Researcher: The target is a bacterial putative acyl-CoA thioester hydrolase: MKLSSPSNQAPDRVTRAVHLVLPGDSNHYGNLFGGTAMAWMDEAAFVAATRHARSKVVTVHADALDFRHPVPQGSIVELAAWVSSTGRTSMRLEVEMWVEPMDKEERVLACRAGFVMVAVGPDGKPVPVPPLEEGHPRQPKRDRAPGQSGSPRGV

The starting minibinder is: SGEEARRLLRTVFSMIIRALRSDDEEERRRIYEEVLRMINDFEREHGGSENFEVTFALYQLRLSKFFVQEALAAQQ

The predicted pose of the binder on its target:
């Protein structure tokens, strides 16, 4: 294993989580429970918000969730969560859930969700969040070229 | 119902926003106590539901409940 970077911030500022869909996660039709999927997405959003704010966070809004593709037992699930916009003390979180079969190098977007969270300080009051950096992605890029030094200009 | 679950979520989130904006510690305590009661009542009434929207609300409210419980404990 190569020496990992000392920074805990990903270059694209996307929080990623990977799960296997096990029998205990699945309904009797062999698909991931909707509630379990939601718990994973909510947790990913919470982590992404916490990393941005470095304080306690609390959810104050959640979009309706609509599954676009079933998530079969035995699938690999990858969650991607990021802060897409900020107010003074609030953050908009986007979360994507991607399903990958074990036997193919392909994946499909199964679900997308949005949340609004507020940063809260030690005294229980809202605190300011850092603004998004210029060029912060509103949606993660999927095909970043690793190892290509100096290639992209500030887009 | 799914409508009842969505209405509860909106109400809880609105009440938390109001508490976060209040400078009155006793008002915040009262709001958080009511939020906790509302969440507990909903869990008791619907904890075994297989309705997706109800289950969705129960999971969303887990973090809300944790936040409120911590806030109340800190005000001892």
């Amino acid at each position: 294993m190569k020496l990992s970077s000392p920074s805990n911030q990903a270059p694209d500022r996307v929080t990623r989580a990977v799960h296997l869909v096990l029998p205990g996660d699945s309904n009797h039709y062999g698909n991931l429970f909707g509630g379990t999927a939601m718990a994973w997405m909510d947790e990913a959003a919470f982590v992404a918000a916490t990393r941005h704010a470095r304080s306690k966070v609390v959810t104050v809004h959640a979009d309706a969730l609509d599954f676009r593709h079933p998530v079969p037992q035995g699938s690999i699930v990858e969650l991607a969560a990021w802060v897409s916009s900020t107010g003074r003390t609030s953050m908009r979180l986007e979360v994507e859930m991607w399903v990958e079969p074990m036997d193919k190098e392909e994946r499909v977007l199964a679900c997308r969700a949005g949340f609004v969270m507020v940063a809260v300080g030690p005294d229980g009051k809202p605190v300011p969040v850092p603004p998004l950096e210029e060029g912060h992605p509103r949606q993660p890029k999927r095909d970043r070229a690793p190892g290509q030094s100096g290639s992209p200009r500030g887009v | 119902s799914g409508e009842e679950a969505r209405r509860l979520l909106r109400t809880v989130f609105s009440m938390i926003i109001r508490a976060l904006r209040s400078d009155d510690e006793e008002e915040r305590r009262r709001i958080y106590e009511e939020v906790l009661r509302m969440i507990n009542d909903f869990e008791r009434e619907h904890g075994g539901s297989e309705n997706f929207e109800v289950t969705f609300a129960l999971y969303q409210l887990r973090l809300s409940k944790f936040f409120v419980q911590e806030a109340l404990a800190a005000q001892q």

Modeller: All structures and binding outcomes here are computer predictions, not measurements.

Researcher: What does F67K, in the binder's third helix, do?

Modeller: It is predicted to be severely damaging. In the starting design, our parent, F67 rests against target V58 and V120. With lysine, the binder cannot be placed reliably, perhaps because a charged tip suits those nonpolar valines poorly.

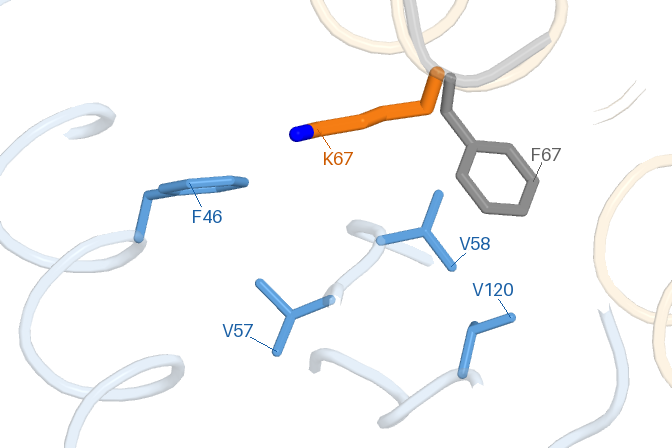
F67K overlaid on the parent's pose near target F46, V58 and V120, with the old side chain gray, the new one orange and target residues blue. In every panel, a dashed line is a polar contact in that particular model; the text goes by what most predictions agree on, which may be fewer bonds.

Researcher: And F67W at the same position?

Modeller: That mutant also scores far below the parent and has no dependable pose. Tryptophan is still aromatic, so the patch formed by target V58 and V120 seems to select for shape as well as hydrophobicity.

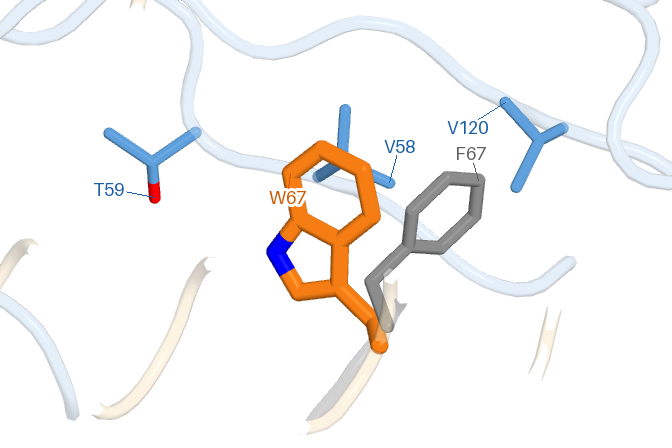
F67W beside target V58, T59 and V120.

Researcher: What about F13I, in the first helix?

Modeller: The substitution is predicted to be very damaging. Binder F13 lies along a target strand, touching T59, V60, H61 and A62, whereas the mutant has no convincing placement. A shorter, branched side chain may be unable to cover that stretch as a flat ring does.

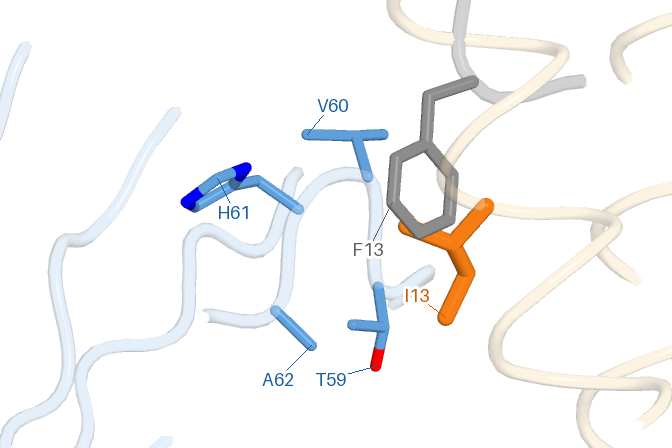
F13I with target residues T59 to A62.

Researcher: How does Y59R, in the third helix, fare?

Modeller: It scores far above the parent and replaces it. Tyrosine touched target G35 and A39; arginine lies against M38, A39 and D42 on a target helix. Its long stem plausibly supplies packing while its positive tip complements the aspartate. A close approach of like charges, binder R28 and target K125, also disappears in this model.

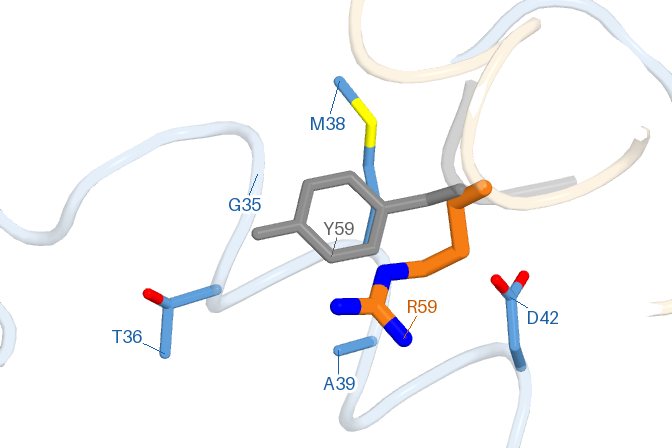
Y59R near target G35, M38, A39 and D42.

Researcher: Suppose that arginine then becomes glutamate, R59E?

Modeller: This falls far below the new parent. The packing against target M38, A39 and D42 gives way to an uncertain pose, consistent with repulsion between the glutamate and the target's aspartate.

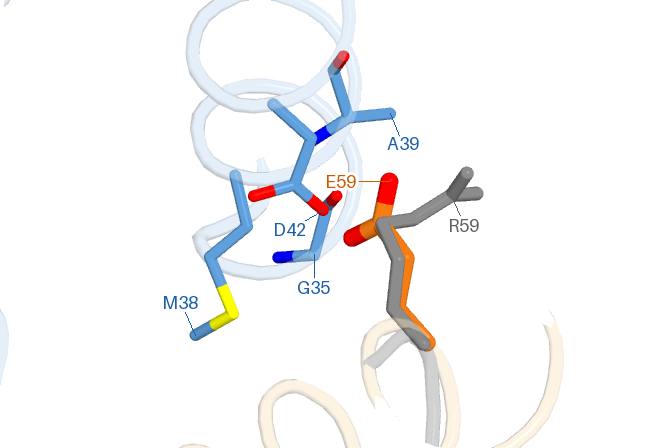
R59E overlaid on the parent's pose near target M38, A39 and D42.

Researcher: What happens with I16F in the first helix, together with R59F and F67L?

Modeller: The combination is predicted to be highly damaging, with no trustworthy pose. In the parent, I16 and F67 both touch target V58, and R59 meets target D42. Losing the positive charge or reshaping the nonpolar contacts could each matter, and their effects cannot be separated.

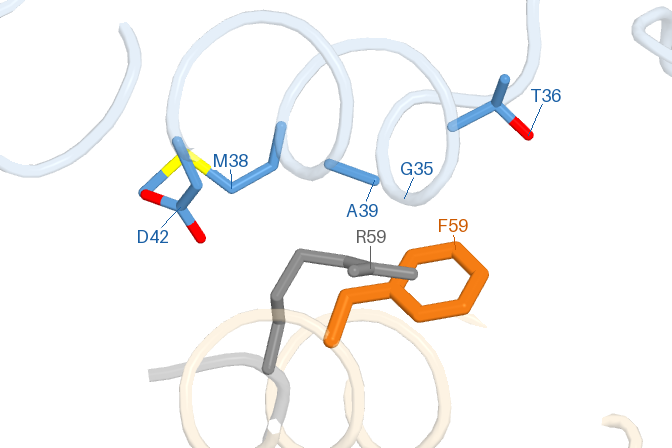
R59F beside target M38, A39 and D42.

Researcher: And R28N in the second helix, with R59S and F67V?

Modeller: This mutant scores far below the parent, and its placement is unresolved. Binder R28 had been hydrogen bonding to the backbone of target G124. Serine and valine also offer less reach toward the target's helix and valine patch, but no single substitution can be blamed.

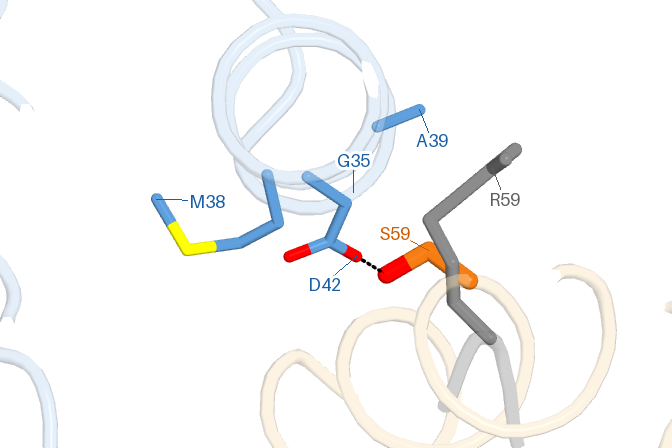
R59S beside target M38, A39 and D42.

Researcher: What about M15L and I17L in the first helix, plus E50Q in a loop?

Modeller: Together they are predicted to be advantageous, and all three join R59 in the parent. Binder L17 touches target V60 as isoleucine did, while positions 15 and 50 make no lasting target contact before or after. Binder A74 gains contact with target D123, though the contacts do not clearly explain the improvement.

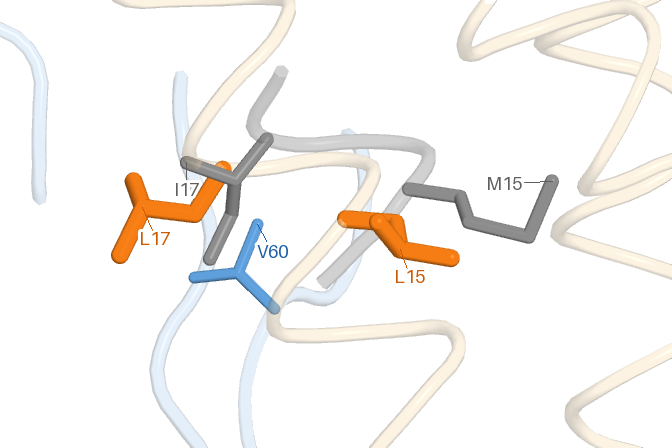
I17L and M15L, shown with target V60.

Researcher: What does F56W do in the third helix?

Modeller: It scores far above the parent and is carried forward. Phenylalanine touched target M38, A62 and L65. Tryptophan keeps M38 and L65, reaches D42 and F115, and hydrogen bonds to the backbone of target D63. The larger ring system probably fills this site better, and it has an NH donor that phenylalanine lacks. Binder T55 and Q60 also come to rest on target M38 and A62, respectively.

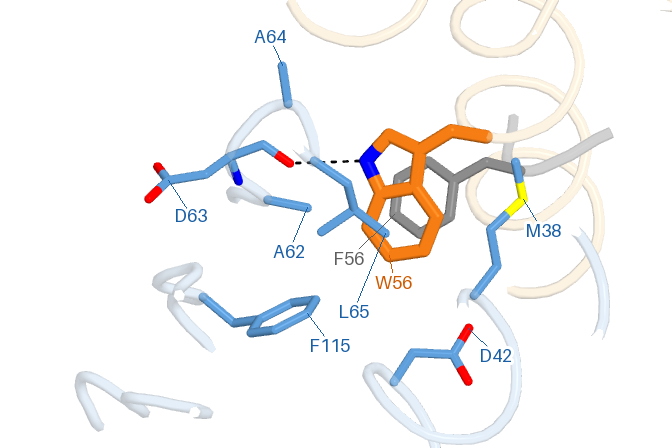
F56W among target M38, D42, D63, L65 and F115.

Researcher: Back in the first helix, what about F13E?

Modeller: It is predicted to be strongly damaging. Glutamate still touches target V60 and H61 and hydrogen bonds to the backbone of A62, but the ring's packing against T59 and A62 is gone. Apparently that bond cannot make up for broad nonpolar coverage.

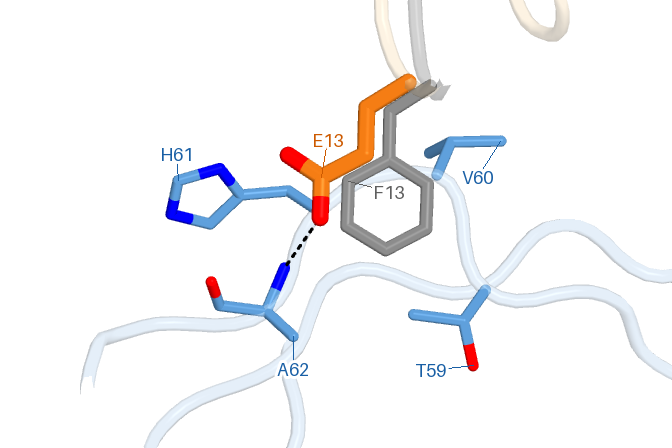
F13E along target T59, V60, H61 and A62.

Researcher: And F13N, combined with T55Q and A74L in the third helix?

Modeller: The mutant scores below the parent. On the target strand, asparagine retains only V60 and H61. Binder Q55 merely grazes target M38, where threonine sat snugly, and L74 keeps alanine's contact with target D123. Reduced packing is a likely cause, though each substitution's share is unknown.

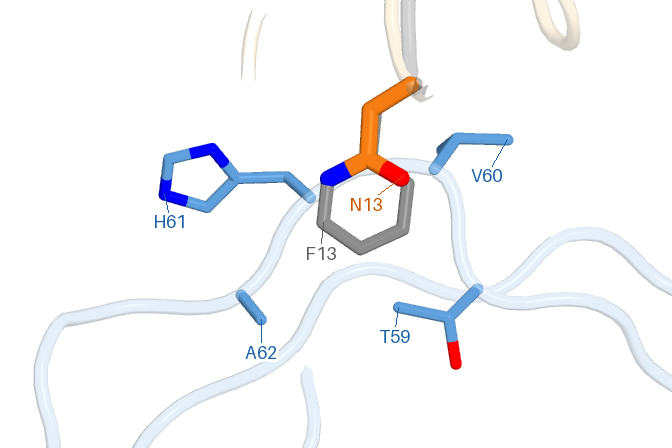
F13N with target residues T59 to A62.

Researcher: How does R59K compare with the parent?

Modeller: It scores far below it. In this parent, R59 forms salt bridges with target D42 and E43 besides lying against their helix. Lysine holds no persistent target contact. Binder F13 also loses target A62, and binder F52 loses target L65 and F67. Positive charge alone seems insufficient; arginine's reach and broad, hydrogen-bonding head may be needed.

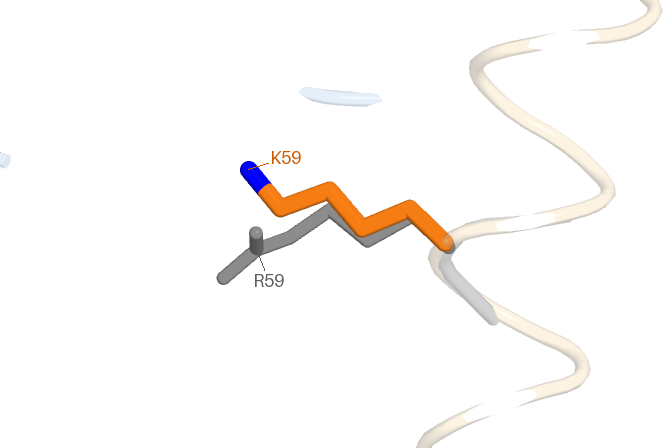
R59K, with the parent binder overlaid on the mutant's pose.

Researcher: What is the outcome for F13Q?

Modeller: Glutamine is predicted to be very damaging. Like glutamate, it keeps target V60 and H61 and bonds to the A62 backbone, yet covers less of the strand than phenylalanine. Since it is neutral, the common problem at this position looks like loss of the ring.

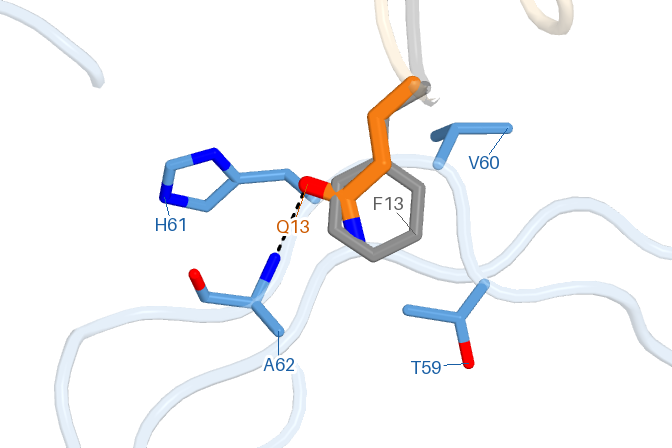
F13Q along target T59, V60, H61 and A62.

Researcher: And F52S, early in the third helix?

Modeller: That scores below the parent. The ring sat against target G34, M38, L65 and F67; serine instead touches target F33 and hydrogen bonds to the G35 backbone. Binder W56 gains target A39 but loses L65 and its bond to D63, among other shifts. This suggests F52 helps hold its neighbours in position.

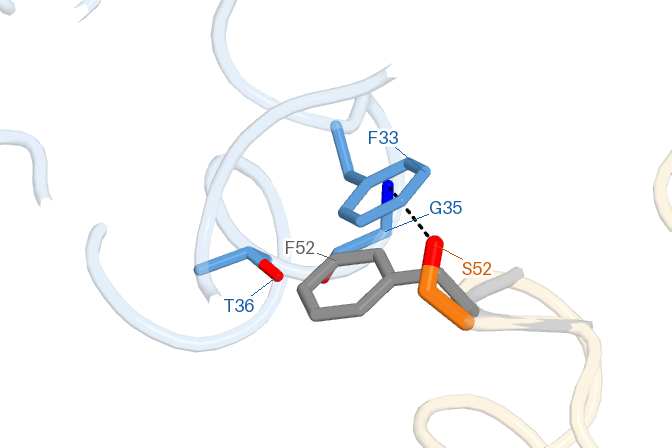
F52S near target F33, G35 and T36, with the parent overlaid on the mutant's pose.

Researcher: What does L20W do in the first helix?

Modeller: It is predicted to be severely damaging. Leucine nestles against target V118 and P126, while the mutant has no credible docking arrangement. There may simply be too little room for tryptophan.

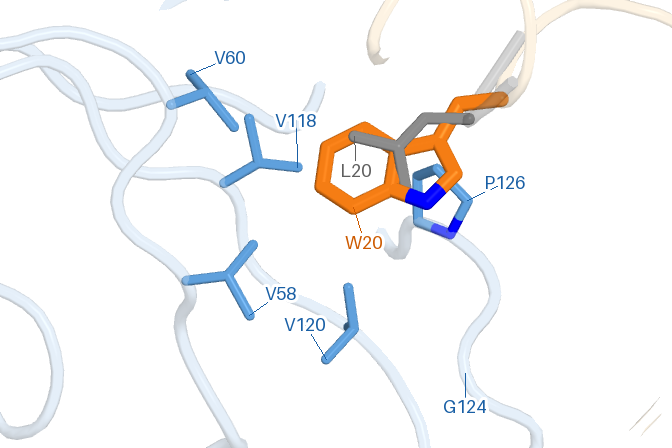
L20W near target V58, V60, V118 and P126.

Researcher: How about F13D, R28P and F52Y together?

Modeller: This mutant lands far below the parent and cannot be positioned reliably. Aspartate removes the ring covering the target strand. Proline replaces an arginine that here touches target K125 despite their like charges, and could disturb the binder's second helix. Tyrosine adds a hydroxyl to the ring that met target L65 and F67. Any of these could contribute.

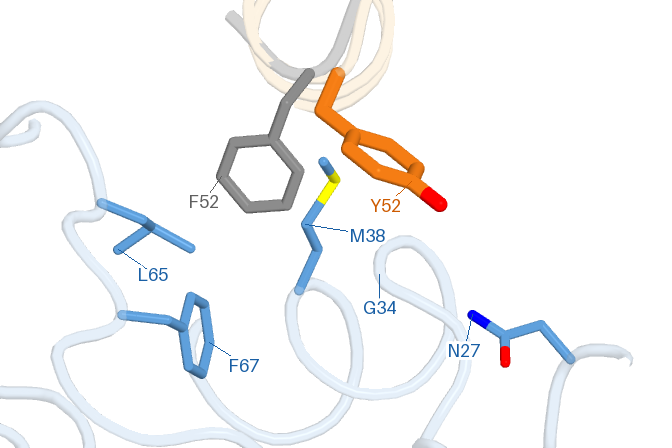
F52Y overlaid on the parent's pose near target G34, M38, L65 and F67.

Researcher: What happens with W56Y?

Modeller: The substitution is predicted to be highly damaging. Of tryptophan's target partners, tyrosine keeps only M38, and the backbone bond to D63 disappears. Binder F52 loses target L65 and F67, and binder T55 loses target M38. As with phenylalanine, a single ring seems to fit this site less well.

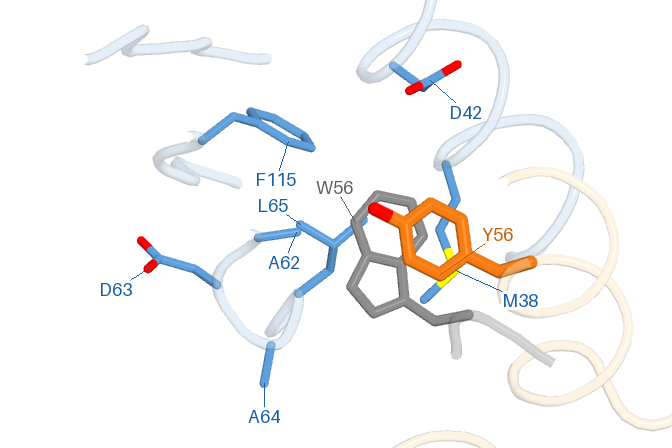
W56Y among target M38, D42, D63, L65 and F115.

Researcher: And E70K, further along the third helix?

Modeller: It scores below the parent. Glutamate formed a salt bridge with K56 in a target loop, whereas lysine finds no stable partner. Losing that attraction is the likely cost.

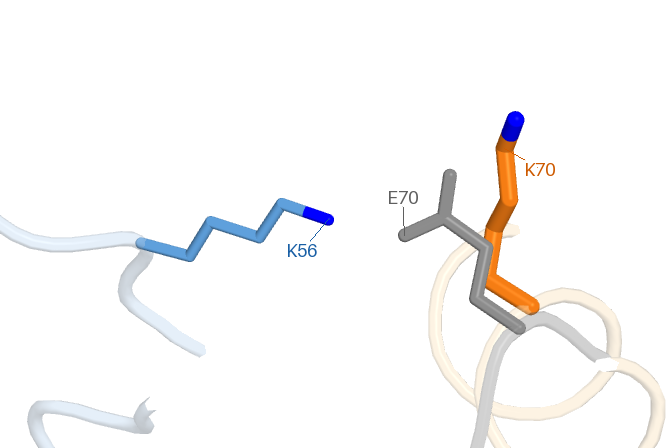
E70K with target K56.

Researcher: Which design is best overall?

Modeller: The one carrying M15L, I17L, E50Q, F56W and Y59R, which scores far above the start and has a confidently predicted interface: SGEEARRLLRTVFSLILRALRSDDEEERRRIYEEVLRMINDFEREHGGSQNFEVTWALRQLRLSKFFVQEALAAQQ

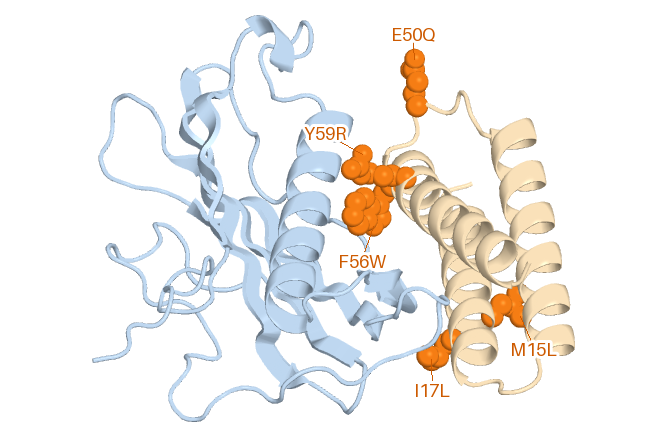
The final complex, with the target pale blue, the binder pale orange and side chains changed from the start as orange spheres.

Researcher: So what does this target want from a binder?

Modeller: The predictions favor arginine at binder position 59, pairing with target D42 and E43, and tryptophan at 56, packing among target M38, L65 and F115 while bonding to the D63 backbone. They favor phenylalanines at binder positions 13, 52 and 67, covering the target's T59 to A62 strand, its patch around L65, and its V58 and V120, respectively. Leucine suits binder position 20, against target V118 and P126, and glutamate suits 70, opposite target K56.

They argue against reversing the charges at binder positions 59 and 70, trading the interface rings for polar side chains, or putting tryptophan at 20 or 67. Even conservative swaps, lysine at 59 or tyrosine at 56, are predicted to be very damaging, so the modelled interface favors matching each site's shape along with its chemistry.